# Shaping a minibinder to the helical face of an N-acetyltransferase

The surface this binder covers is a mostly helical patch on an N-acetyltransferase from *Parvularcula marina*. Small alanine and valine side chains and a tyrosine lie in the middle of the patch, with charged and polar residues around them. The binder, a 63-residue minibinder, meets it with two helices.

Target sequence: MTGTSFAEKLAGTRIETDAGAYILLPARPDDAEFANGLLKQTMDNYVRATWDDEADIAAYYVRNAFEGRAEDTLVLYRQGKEGREPVGAVTAHAHLISDGEKAIDLGEIHLLPSVQGQGLGQAIISEIIAKAAPLPVTLMVLEANPARHLYERLGFIVDRPGEGDTAHRLHMIRR

Starting binder sequence: SNKGMSEEMVKAYQIYLAHLLKKIREEPDAPDYEDTKKEYEELLQFFKENAPDGYEEYLKKVQ

This is the structural model for those sequences.
Amino acid sequence: MTGTSFAEKLAGTRIETDAGAYILLPARPDDAEFANGLLKQTMDNYVRATWDDEADIAAYYVRNAFEGRAEDTLVLYRQGKEGREPVGAVTAHAHLISDGEKAIDLGEIHLLPSVQGQGLGQAIISEIIAKAAPLPVTLMVLEANPARHLYERLGFIVDRPGEGDTAHRLHMIRR
Amino acid sequence: SNKGMSEEMVKAYQIYLAHLLKKIREEPDAPDYEDTKKEYEELLQFFKENAPDGYEEYLKKVQ
């Protein structure tokens, strides 16, 4: 690696809520089953609302598989009495947007149902924004996915609709 | 079984690889033909290495 990845900047980030304490740690190859299962569990309804054809659905999961983004992925752990338990996954990396402007792309953020509903997603995104500063943060969200509303509350705006390989998504940016 | 790859993920690879192969066989004049072949070959090799049982099942199915 020729430089420090953005995932390395997030590593060790601690988050506390009324329901518990959490930490982001870099993903390891053994996390593939958890990460891919989490993707399916959290996204399948939106994916199937977006595409009817099984080839398109399969393409979504293959192209968004953990194995293709492992080095940019962190696992969110809940701290418990007997150690840490994986409860989420976050993918983020530096990239260039139009005109060569540097930005941080939020690729994925998924939480198990057991840890949803306590502001944890907002807290994670806020940490990403803070660590990205002064760089803008970008993401893509499926039109069928209501997470757009959380992103809007955090200051993201729709930059443009997706097209071609990014069809059915909205490109969002927070400056 | 398949080195930790879930049955659902194995199925997704099989479906998508079959789709790419069909495109390669049926659309040799497509402007993205070489890109499609490259994607197929890279994904197929990855699938073989990471889910050998699913890979062997796939090969039987597409021939």

All structures and outcomes here are computed, so each change in binding is a prediction and not a measurement.

At the start, the binder's first helix lays Met9, Ala12, Tyr13, Ile15, Tyr16 and His19 along the target, mainly over the stretch from Glu54 to Ala65. From its second helix, Glu39, Leu43 and Phe46 meet the target's Arg63, Val62 and Glu67, respectively. Each round introduces one or two mutations into the baseline, the best design so far, and is compared with it. Mutations are always in the binder.

## The first helix over Ala58, Tyr61 and Val62

Round 1 changes serine 6 to aspartate and methionine 9 to tyrosine, and the pair is predicted to leave binding about the same. Position 6, in a loop, makes no lasting contact in either form. Met9 rests on the target's Asn36, Tyr61 and Ala65, whereas Tyr9 keeps Asn36 and Tyr61, gives up Ala65 and forms a hydrogen bond to the backbone of Asn36. The gain and the loss may simply cancel. The starting design remains the baseline.

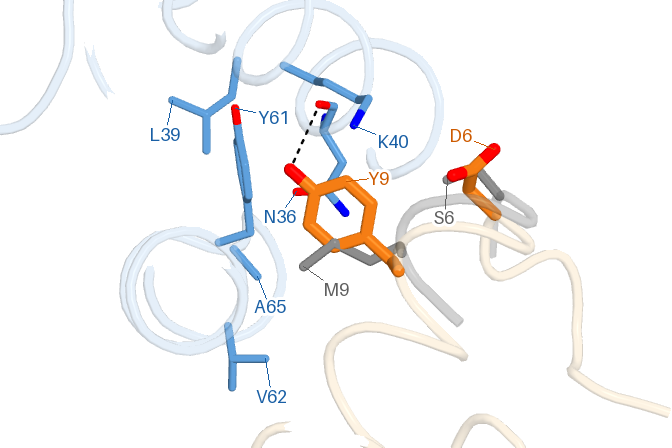
Serine 6 to aspartate and methionine 9 to tyrosine, with old side chains in gray, new ones in orange and target residues, including Asn36, Tyr61 and Ala65, in blue. Dashes in these pictures mark polar contacts in a single prediction; a bond that most other predictions lack is treated as absent in the text.

Round 2 mutates alanine 12 to leucine and isoleucine 15 to valine, which is predicted to strengthen binding. Ala12 touches only the target's Ala58, but the longer leucine also reaches Tyr61. Val15 stays on Ala58 and loses the contact that isoleucine makes with Glu54. Added nonpolar contact with Tyr61 is a plausible source of the gain, although this round cannot separate the two mutations. Both enter the baseline.

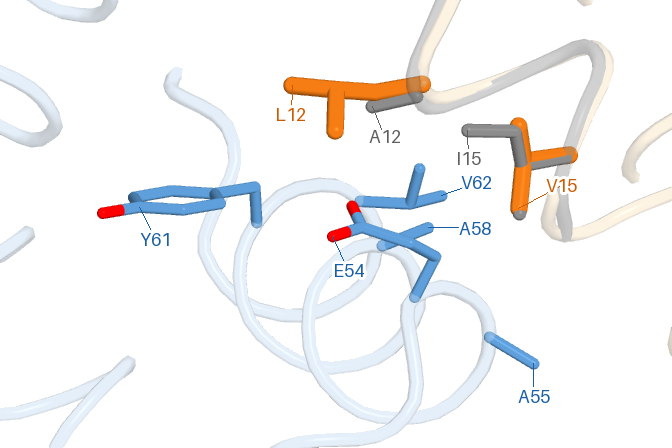
Alanine 12 to leucine and isoleucine 15 to valine, shown with the target's Glu54, Ala58 and Tyr61.

In round 3, leucine 12 to threonine is combined with phenylalanine 46 to tyrosine, and the design scores far below the baseline. The short, polar threonine keeps the target's Ala58 but no longer reaches Tyr61. On the second helix, Tyr46 lies against Glu67 just as phenylalanine does. The lost contact points toward position 12, though the added hydroxyl at position 46 could share responsibility. Neither mutation is kept.

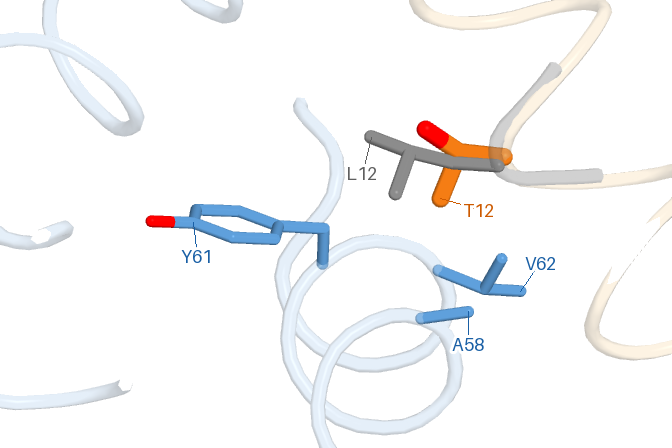
Leucine 12 to threonine beside the target's Ala58, Tyr61 and Val62.

Round 4 takes tyrosine 13 to phenylalanine and tyrosine 16 to methionine, a combination predicted to weaken binding. Phe13 still covers the target's Val62. Met16 retains Ala59 and Val62, but loses both the contact with Ala58 and the tyrosine's hydrogen bond to Arg63. Elsewhere, the binder's Met5, Met9 and Phe46 pick up the target's Glu67, Ala65 and Gly68, respectively, without making up the difference. The losses at position 16 seem the likelier cause, and the baseline keeps both tyrosines.

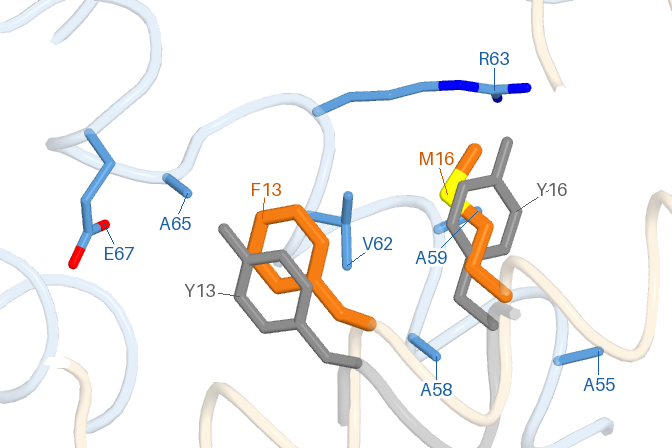
Tyrosine 13 to phenylalanine and tyrosine 16 to methionine, with the target's Ala58, Ala59, Val62 and Arg63.

Round 5 makes a single mutation, tyrosine 13 to glutamate, and predicted binding weakens sharply. Tyr13 lies on the target's Val62, but the variant cannot be placed on the target with confidence, so its contacts are unknown. Glutamate probably suits the site poorly because it replaces a broad ring with a charge, next to a nonpolar valine and near the acidic Glu67. Tyr13 stays.

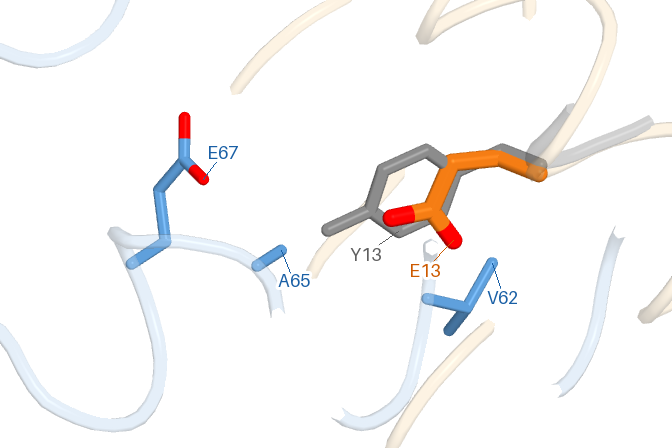
Tyrosine 13 to glutamate near the target's Val62, Ala65 and Glu67.

With methionine 9 to histidine, round 6 scores below the baseline. Both side chains touch the target's Asn36, so the contacts do not explain the decline. Ring shape alone is an unlikely reason, since tyrosine is tolerated here in round 1. The smaller, more polar histidine may offer less nonpolar surface than either alternative. Met9 is retained.

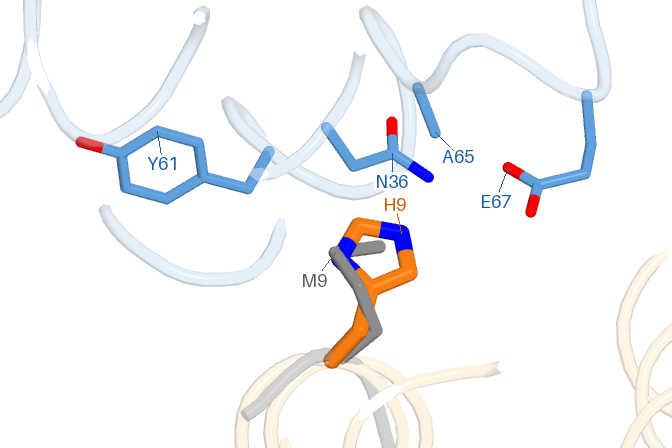
Methionine 9 to histidine, shown with the target's Asn36, Tyr61 and Ala65.

Round 7 pairs tyrosine 16 to arginine with glutamate 39 to tyrosine and is predicted to weaken binding greatly. Like methionine before it, Arg16 keeps the target's Ala59 and Val62 while losing Ala58 and the hydrogen bond to Arg63. Tyr39 only grazes Val62 and cannot form the salt bridge that Glu39 makes with Arg63. The target's arginine thus loses its polar partners and gains a neighbor of like charge, which may account for the size of the drop. A new contact between the binder's Met5 and the target's Glu67 does not rescue the design, and the baseline stands.

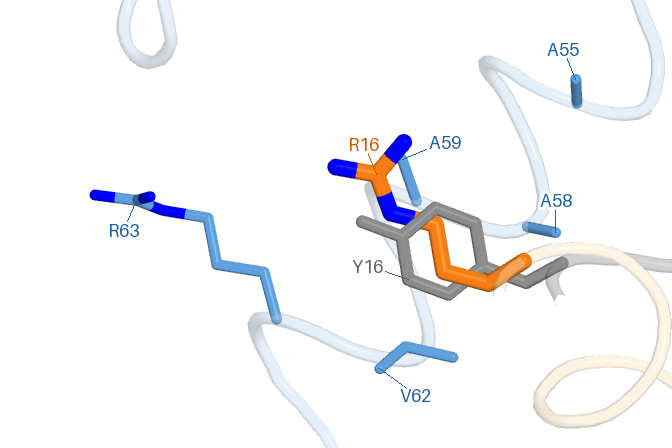
Tyrosine 16 to arginine among the target's Ala58, Ala59, Val62 and Arg63.

## The Lys40 edge and the length of the first helix

Round 8 changes leucine 12 to phenylalanine and valine 15 to isoleucine, and the result scores above the baseline. Phe12 holds the target's Ala58 and Tyr61 and extends to Lys40, while position 15 touches Ala58 in both forms. A broad, flat ring can plausibly cover more of this surface than leucine, including the hydrocarbon part of the lysine. Both mutations are carried forward. Because isoleucine is the original residue, the new baseline differs from the start only at position 12, so the net predicted gain so far belongs to phenylalanine in place of alanine.

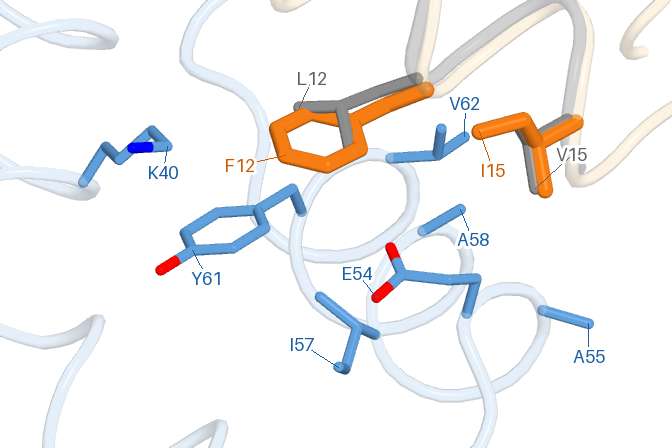
Leucine 12 to phenylalanine and valine 15 to isoleucine, with the target's Lys40, Ala58 and Tyr61.

Glutamate 8 to glutamine and phenylalanine 12 to isoleucine, tried together in round 9, are predicted to weaken binding. In the baseline, Glu8 lies against the target's Lys40 and forms a salt bridge with it. The neutral glutamine keeps the contact but not the charge pairing. Ile12 still meets Ala58 and Tyr61 but falls short of Lys40. Both mutations loosen the hold on the same lysine, so either could be responsible, and both are dropped.

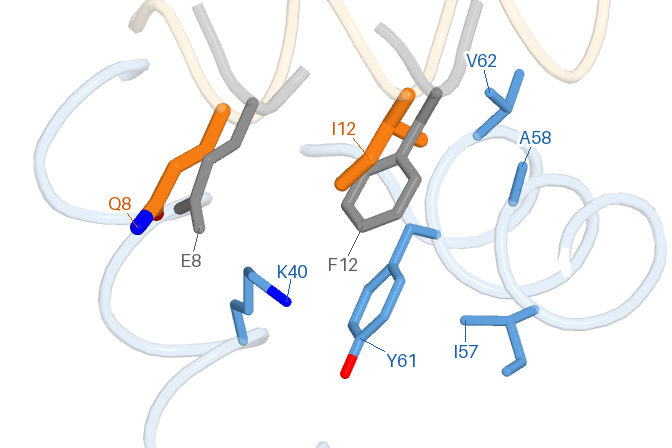
Glutamate 8 to glutamine and phenylalanine 12 to isoleucine beside the target's Lys40, Ala58 and Tyr61.

Round 10 mutates lysine 23 to arginine, and the design scores level with the baseline. This position lies farther along the first helix, where neither side chain makes a persistent contact with the target. Exchanging one positive residue for another away from the interface would be expected to matter little. Lys23 remains.

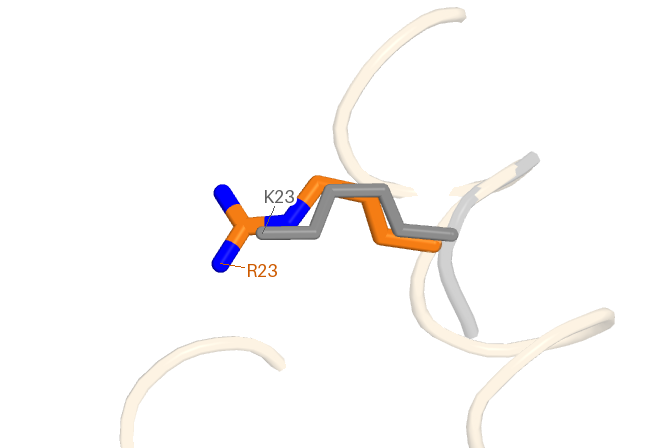
Lysine 23 to arginine, with no target residue close enough to be drawn.

In round 11, phenylalanine 12 to glycine accompanies isoleucine 15 to leucine, and the variant falls far below the baseline. No reliable bound arrangement emerges for it. Glycine removes the side chain that spans the target's Lys40, Ala58 and Tyr61, and it also tends to destabilize helices. That seems a greater disturbance than offering leucine to Ala58 in place of isoleucine, although the two are not tested apart. The baseline is unchanged.

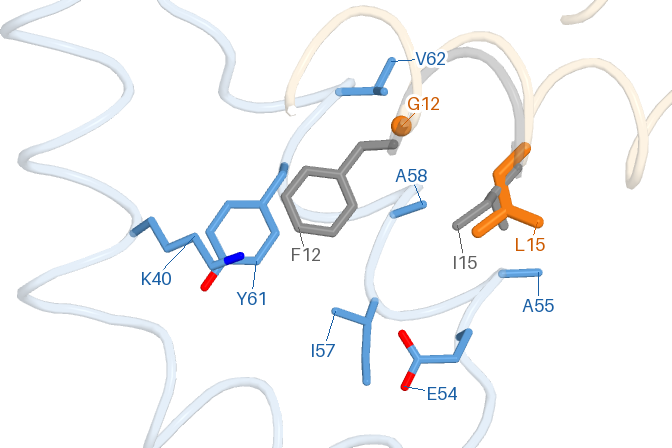
Phenylalanine 12 to glycine and isoleucine 15 to leucine, shown with the target's Lys40, Ala58 and Tyr61.

## The second helix along Val62, Arg63 and Glu67

Round 12 changes methionine 5 to glycine and leucine 43 to threonine, with no clear effect on predicted binding. Met5, in the loop before the first helix, only brushes the target's Glu67 in this baseline, and glycine makes no stable contact. Thr43 makes much lighter contact with Val62 than leucine does, and the salt bridge from the binder's Glu39 to the target's Arg63 disappears. Meanwhile the binder's Met9, Phe46 and Asn50 gain the target's Ala65, Gly68 and Glu67, respectively, perhaps offsetting the losses. The mutations are not adopted.

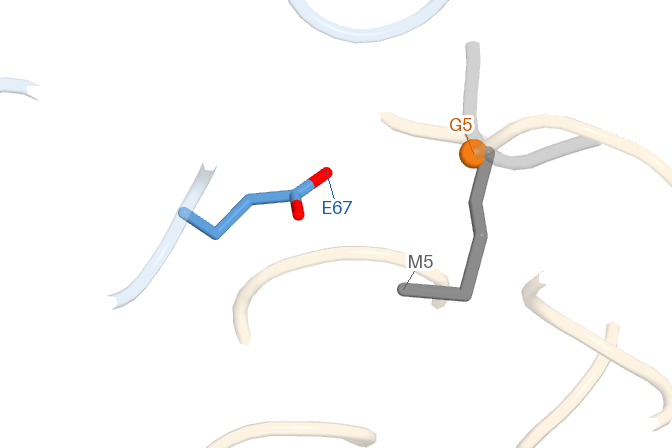
Methionine 5 to glycine near the target's Glu67.

Round 13 introduces glutamate 39 to tryptophan and leucine 43 to alanine, which together are predicted to weaken binding. Trp39 makes only glancing contact with the target's Arg63, in place of a salt bridge, and Ala43 no longer reaches Val62. The binder's Tyr16 also slips off Ala58. Round 12 loses the same salt bridge without a net penalty, so the reduced packing or the bulk of tryptophan may matter more here. Glu39 and Leu43 stay.

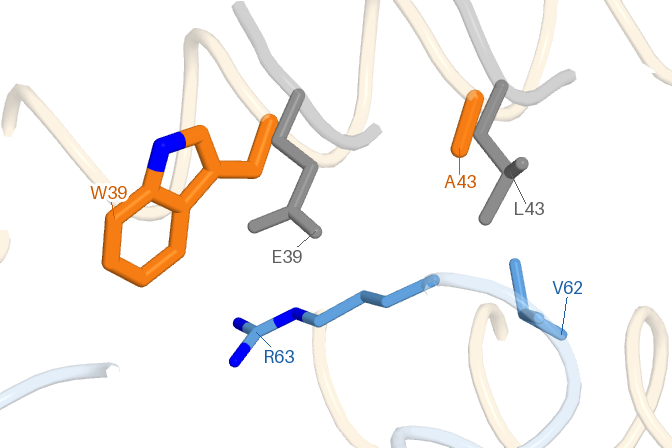
Glutamate 39 to tryptophan and leucine 43 to alanine, with the target's Val62 and Arg63.

Phenylalanine 46 to glutamine, the only mutation in round 14, is predicted to strengthen binding greatly. Both side chains lie against the target's Glu67, and the other contact changes occur elsewhere. The binder's Met5 settles on Glu67, Tyr13 extends to Ala65 and Tyr16 adds packing against Arg63, while Phe12 loses Lys40. A flexible, polar amide is plausibly a better neighbor for a carboxylate than a bulky aromatic ring, and it may let the binder seat itself differently. No hydrogen bond from the glutamine appears in the model, so this explanation remains an inference. Gln46 joins the baseline.

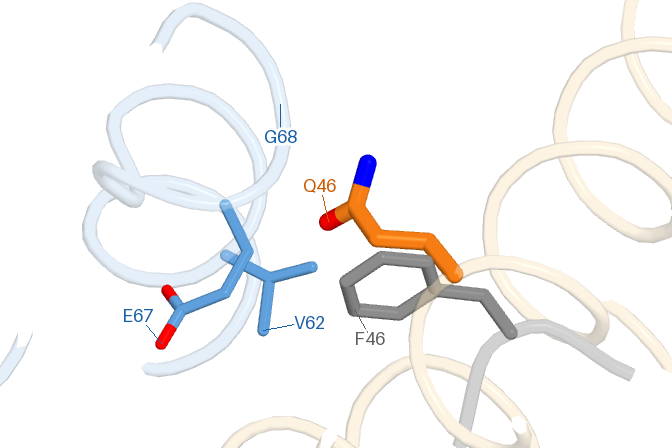
Phenylalanine 46 to glutamine beside the target's Val62, Glu67 and Gly68.

Round 15 combines glutamate 39 to tyrosine with leucine 43 to arginine and scores far below the new baseline. Tyr39 trades the salt bridge with the target's Arg63 for a hydrogen bond to Asp165. Arg43 still lies on Val62, but brings a positive charge near Arg63, and the binder's Tyr16 loses its hydrogen bond to that residue. As in round 7, the target's arginine is left without its polar partners and with another arginine nearby, a likely reason for the decline. Neither mutation is carried forward.

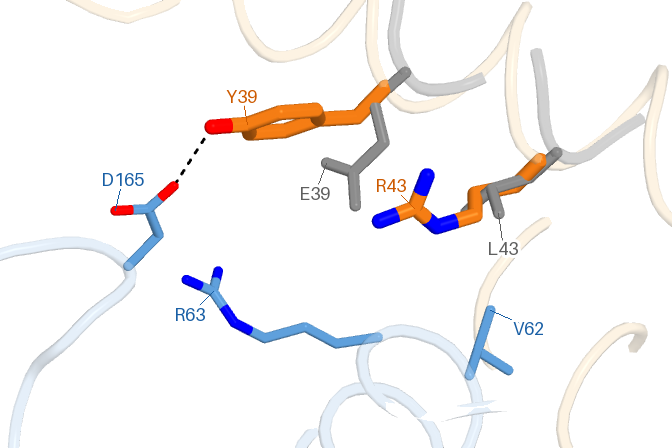
Glutamate 39 to tyrosine and leucine 43 to arginine, shown with the target's Val62, Arg63 and Asp165.

## The surface from Val62 to Glu67

In round 16, tyrosine 13 to asparagine is predicted to weaken binding. Tyr13 now covers both Val62 and Ala65 of the target, whereas the short asparagine scarcely reaches Val62. Asparagine is uncharged, so charge cannot be the whole explanation for the result with glutamate in round 5. Both results fit a need for a large side chain over this nonpolar spot, and the tyrosine is kept.

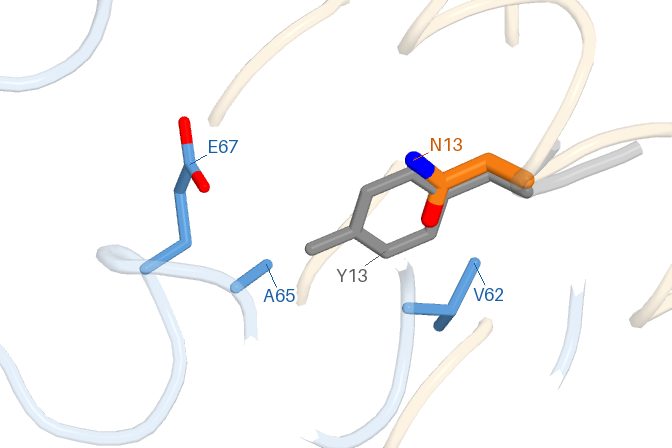
Tyrosine 13 to asparagine, with the target's Val62, Ala65 and Glu67.

Round 17 mutates methionine 5 to alanine, and the design scores below the baseline. Alanine loses the contact with the target's Glu67. The binder's Tyr13 also leaves Ala65 and Ile15 leaves Glu54, although Phe12 regains Lys40. Glycine is tolerated here in round 12, alongside another mutation, but Met5 hardly touches the target in that baseline. The methionine may have become useful only with the arrangement that accompanies Gln46, and it is retained.

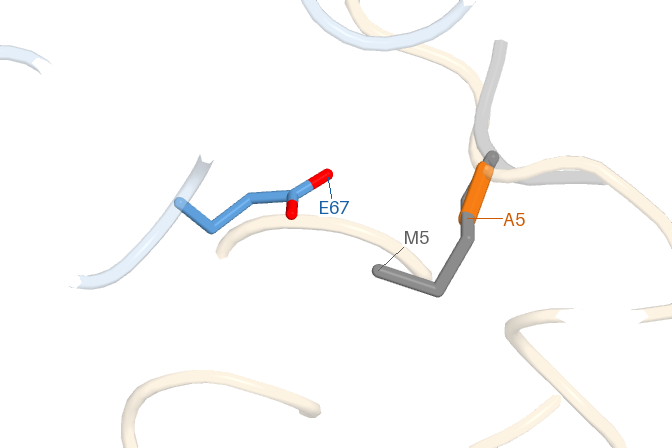
Methionine 5 to alanine near the target's Glu67.

Glutamate 39 to methionine, in round 18, leaves predicted binding essentially unchanged. The salt bridge with the target's Arg63 gives way to packing against the same residue. This single mutation indicates that the charge pair is replaceable, perhaps because a slender, flexible side chain can lie along the arginine instead. It also suggests that the declines in rounds 7, 13 and 15 involve more than a lost salt bridge. With no gain, the baseline keeps Glu39.

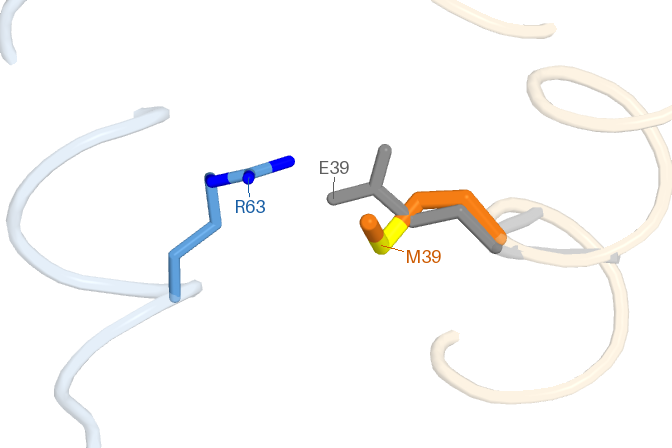
Glutamate 39 to methionine beside the target's Arg63.

Round 19 changes methionine 5 to phenylalanine, which is predicted to weaken binding. The ring still touches the target's Glu67, but the binder's Met9 loses its contact with Tyr61. Taken with the alanine result, this suggests that the position benefits from both reach and flexibility, since a rigid ring may displace nearby residues. Met5 stays.

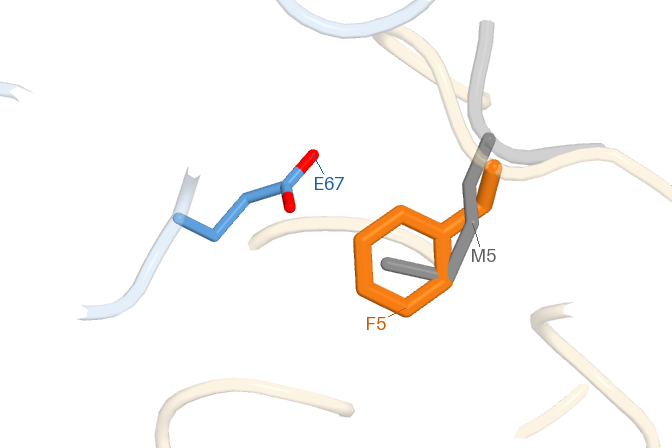
Methionine 5 to phenylalanine near the target's Glu67.

## The resulting interface

The best design overall is the one from round 14. It differs from the start by alanine 12 to phenylalanine and phenylalanine 46 to glutamine, scores far above it, and has a confidently predicted interface.

Final binder sequence: SNKGMSEEMVKFYQIYLAHLLKKIREEPDAPDYEDTKKEYEELLQQFKENAPDGYEEYLKKVQ

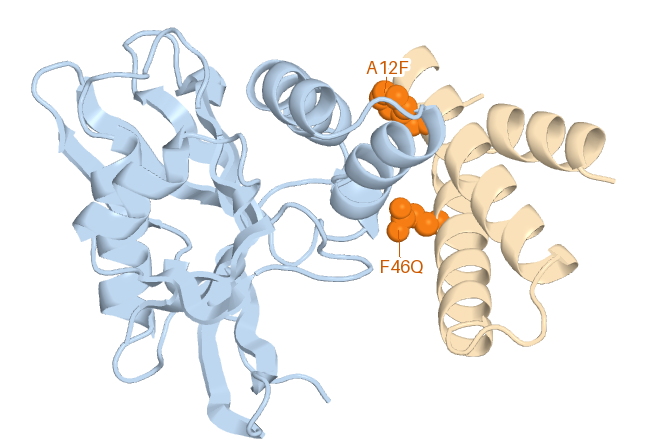
The whole final complex, with the target in pale blue, the binder in pale orange and the side chains that differ from the start as orange spheres.

The predictions favor large side chains on the first helix covering the target's nonpolar center. Phe12 lies on Ile57, Ala58 and Tyr61, Tyr13 on Val62 and Ala65, and Tyr16 on Ala58, Ala59, Val62 and Arg63, to which it also forms a hydrogen bond. Around them, the binder's Met9 meets Asn36 and Tyr61, Ile15 meets Glu54 and Ala58, and Leu43 adds cover over Val62. His19 rests on Ala55 but is never varied.

At the charged rim, the predictions favor polar or flexible partners. The target's Glu67 is best served by glutamine at position 46, with the binder's Met5 and Asn50 alongside. Its Lys40 pairs with Glu8, whose contribution is not isolated, and its Arg63 accepts either glutamate or methionine at position 39.

The choices to avoid are short or acidic side chains at position 13, histidine at 9, alanine or phenylalanine at 5 once Gln46 is present, and an aromatic ring at 46. On the less certain evidence of paired mutations, the predictions also disfavor small residues at 12, replacing Tyr16, bulky rings at 39, and a binder arginine close to the target's Arg63.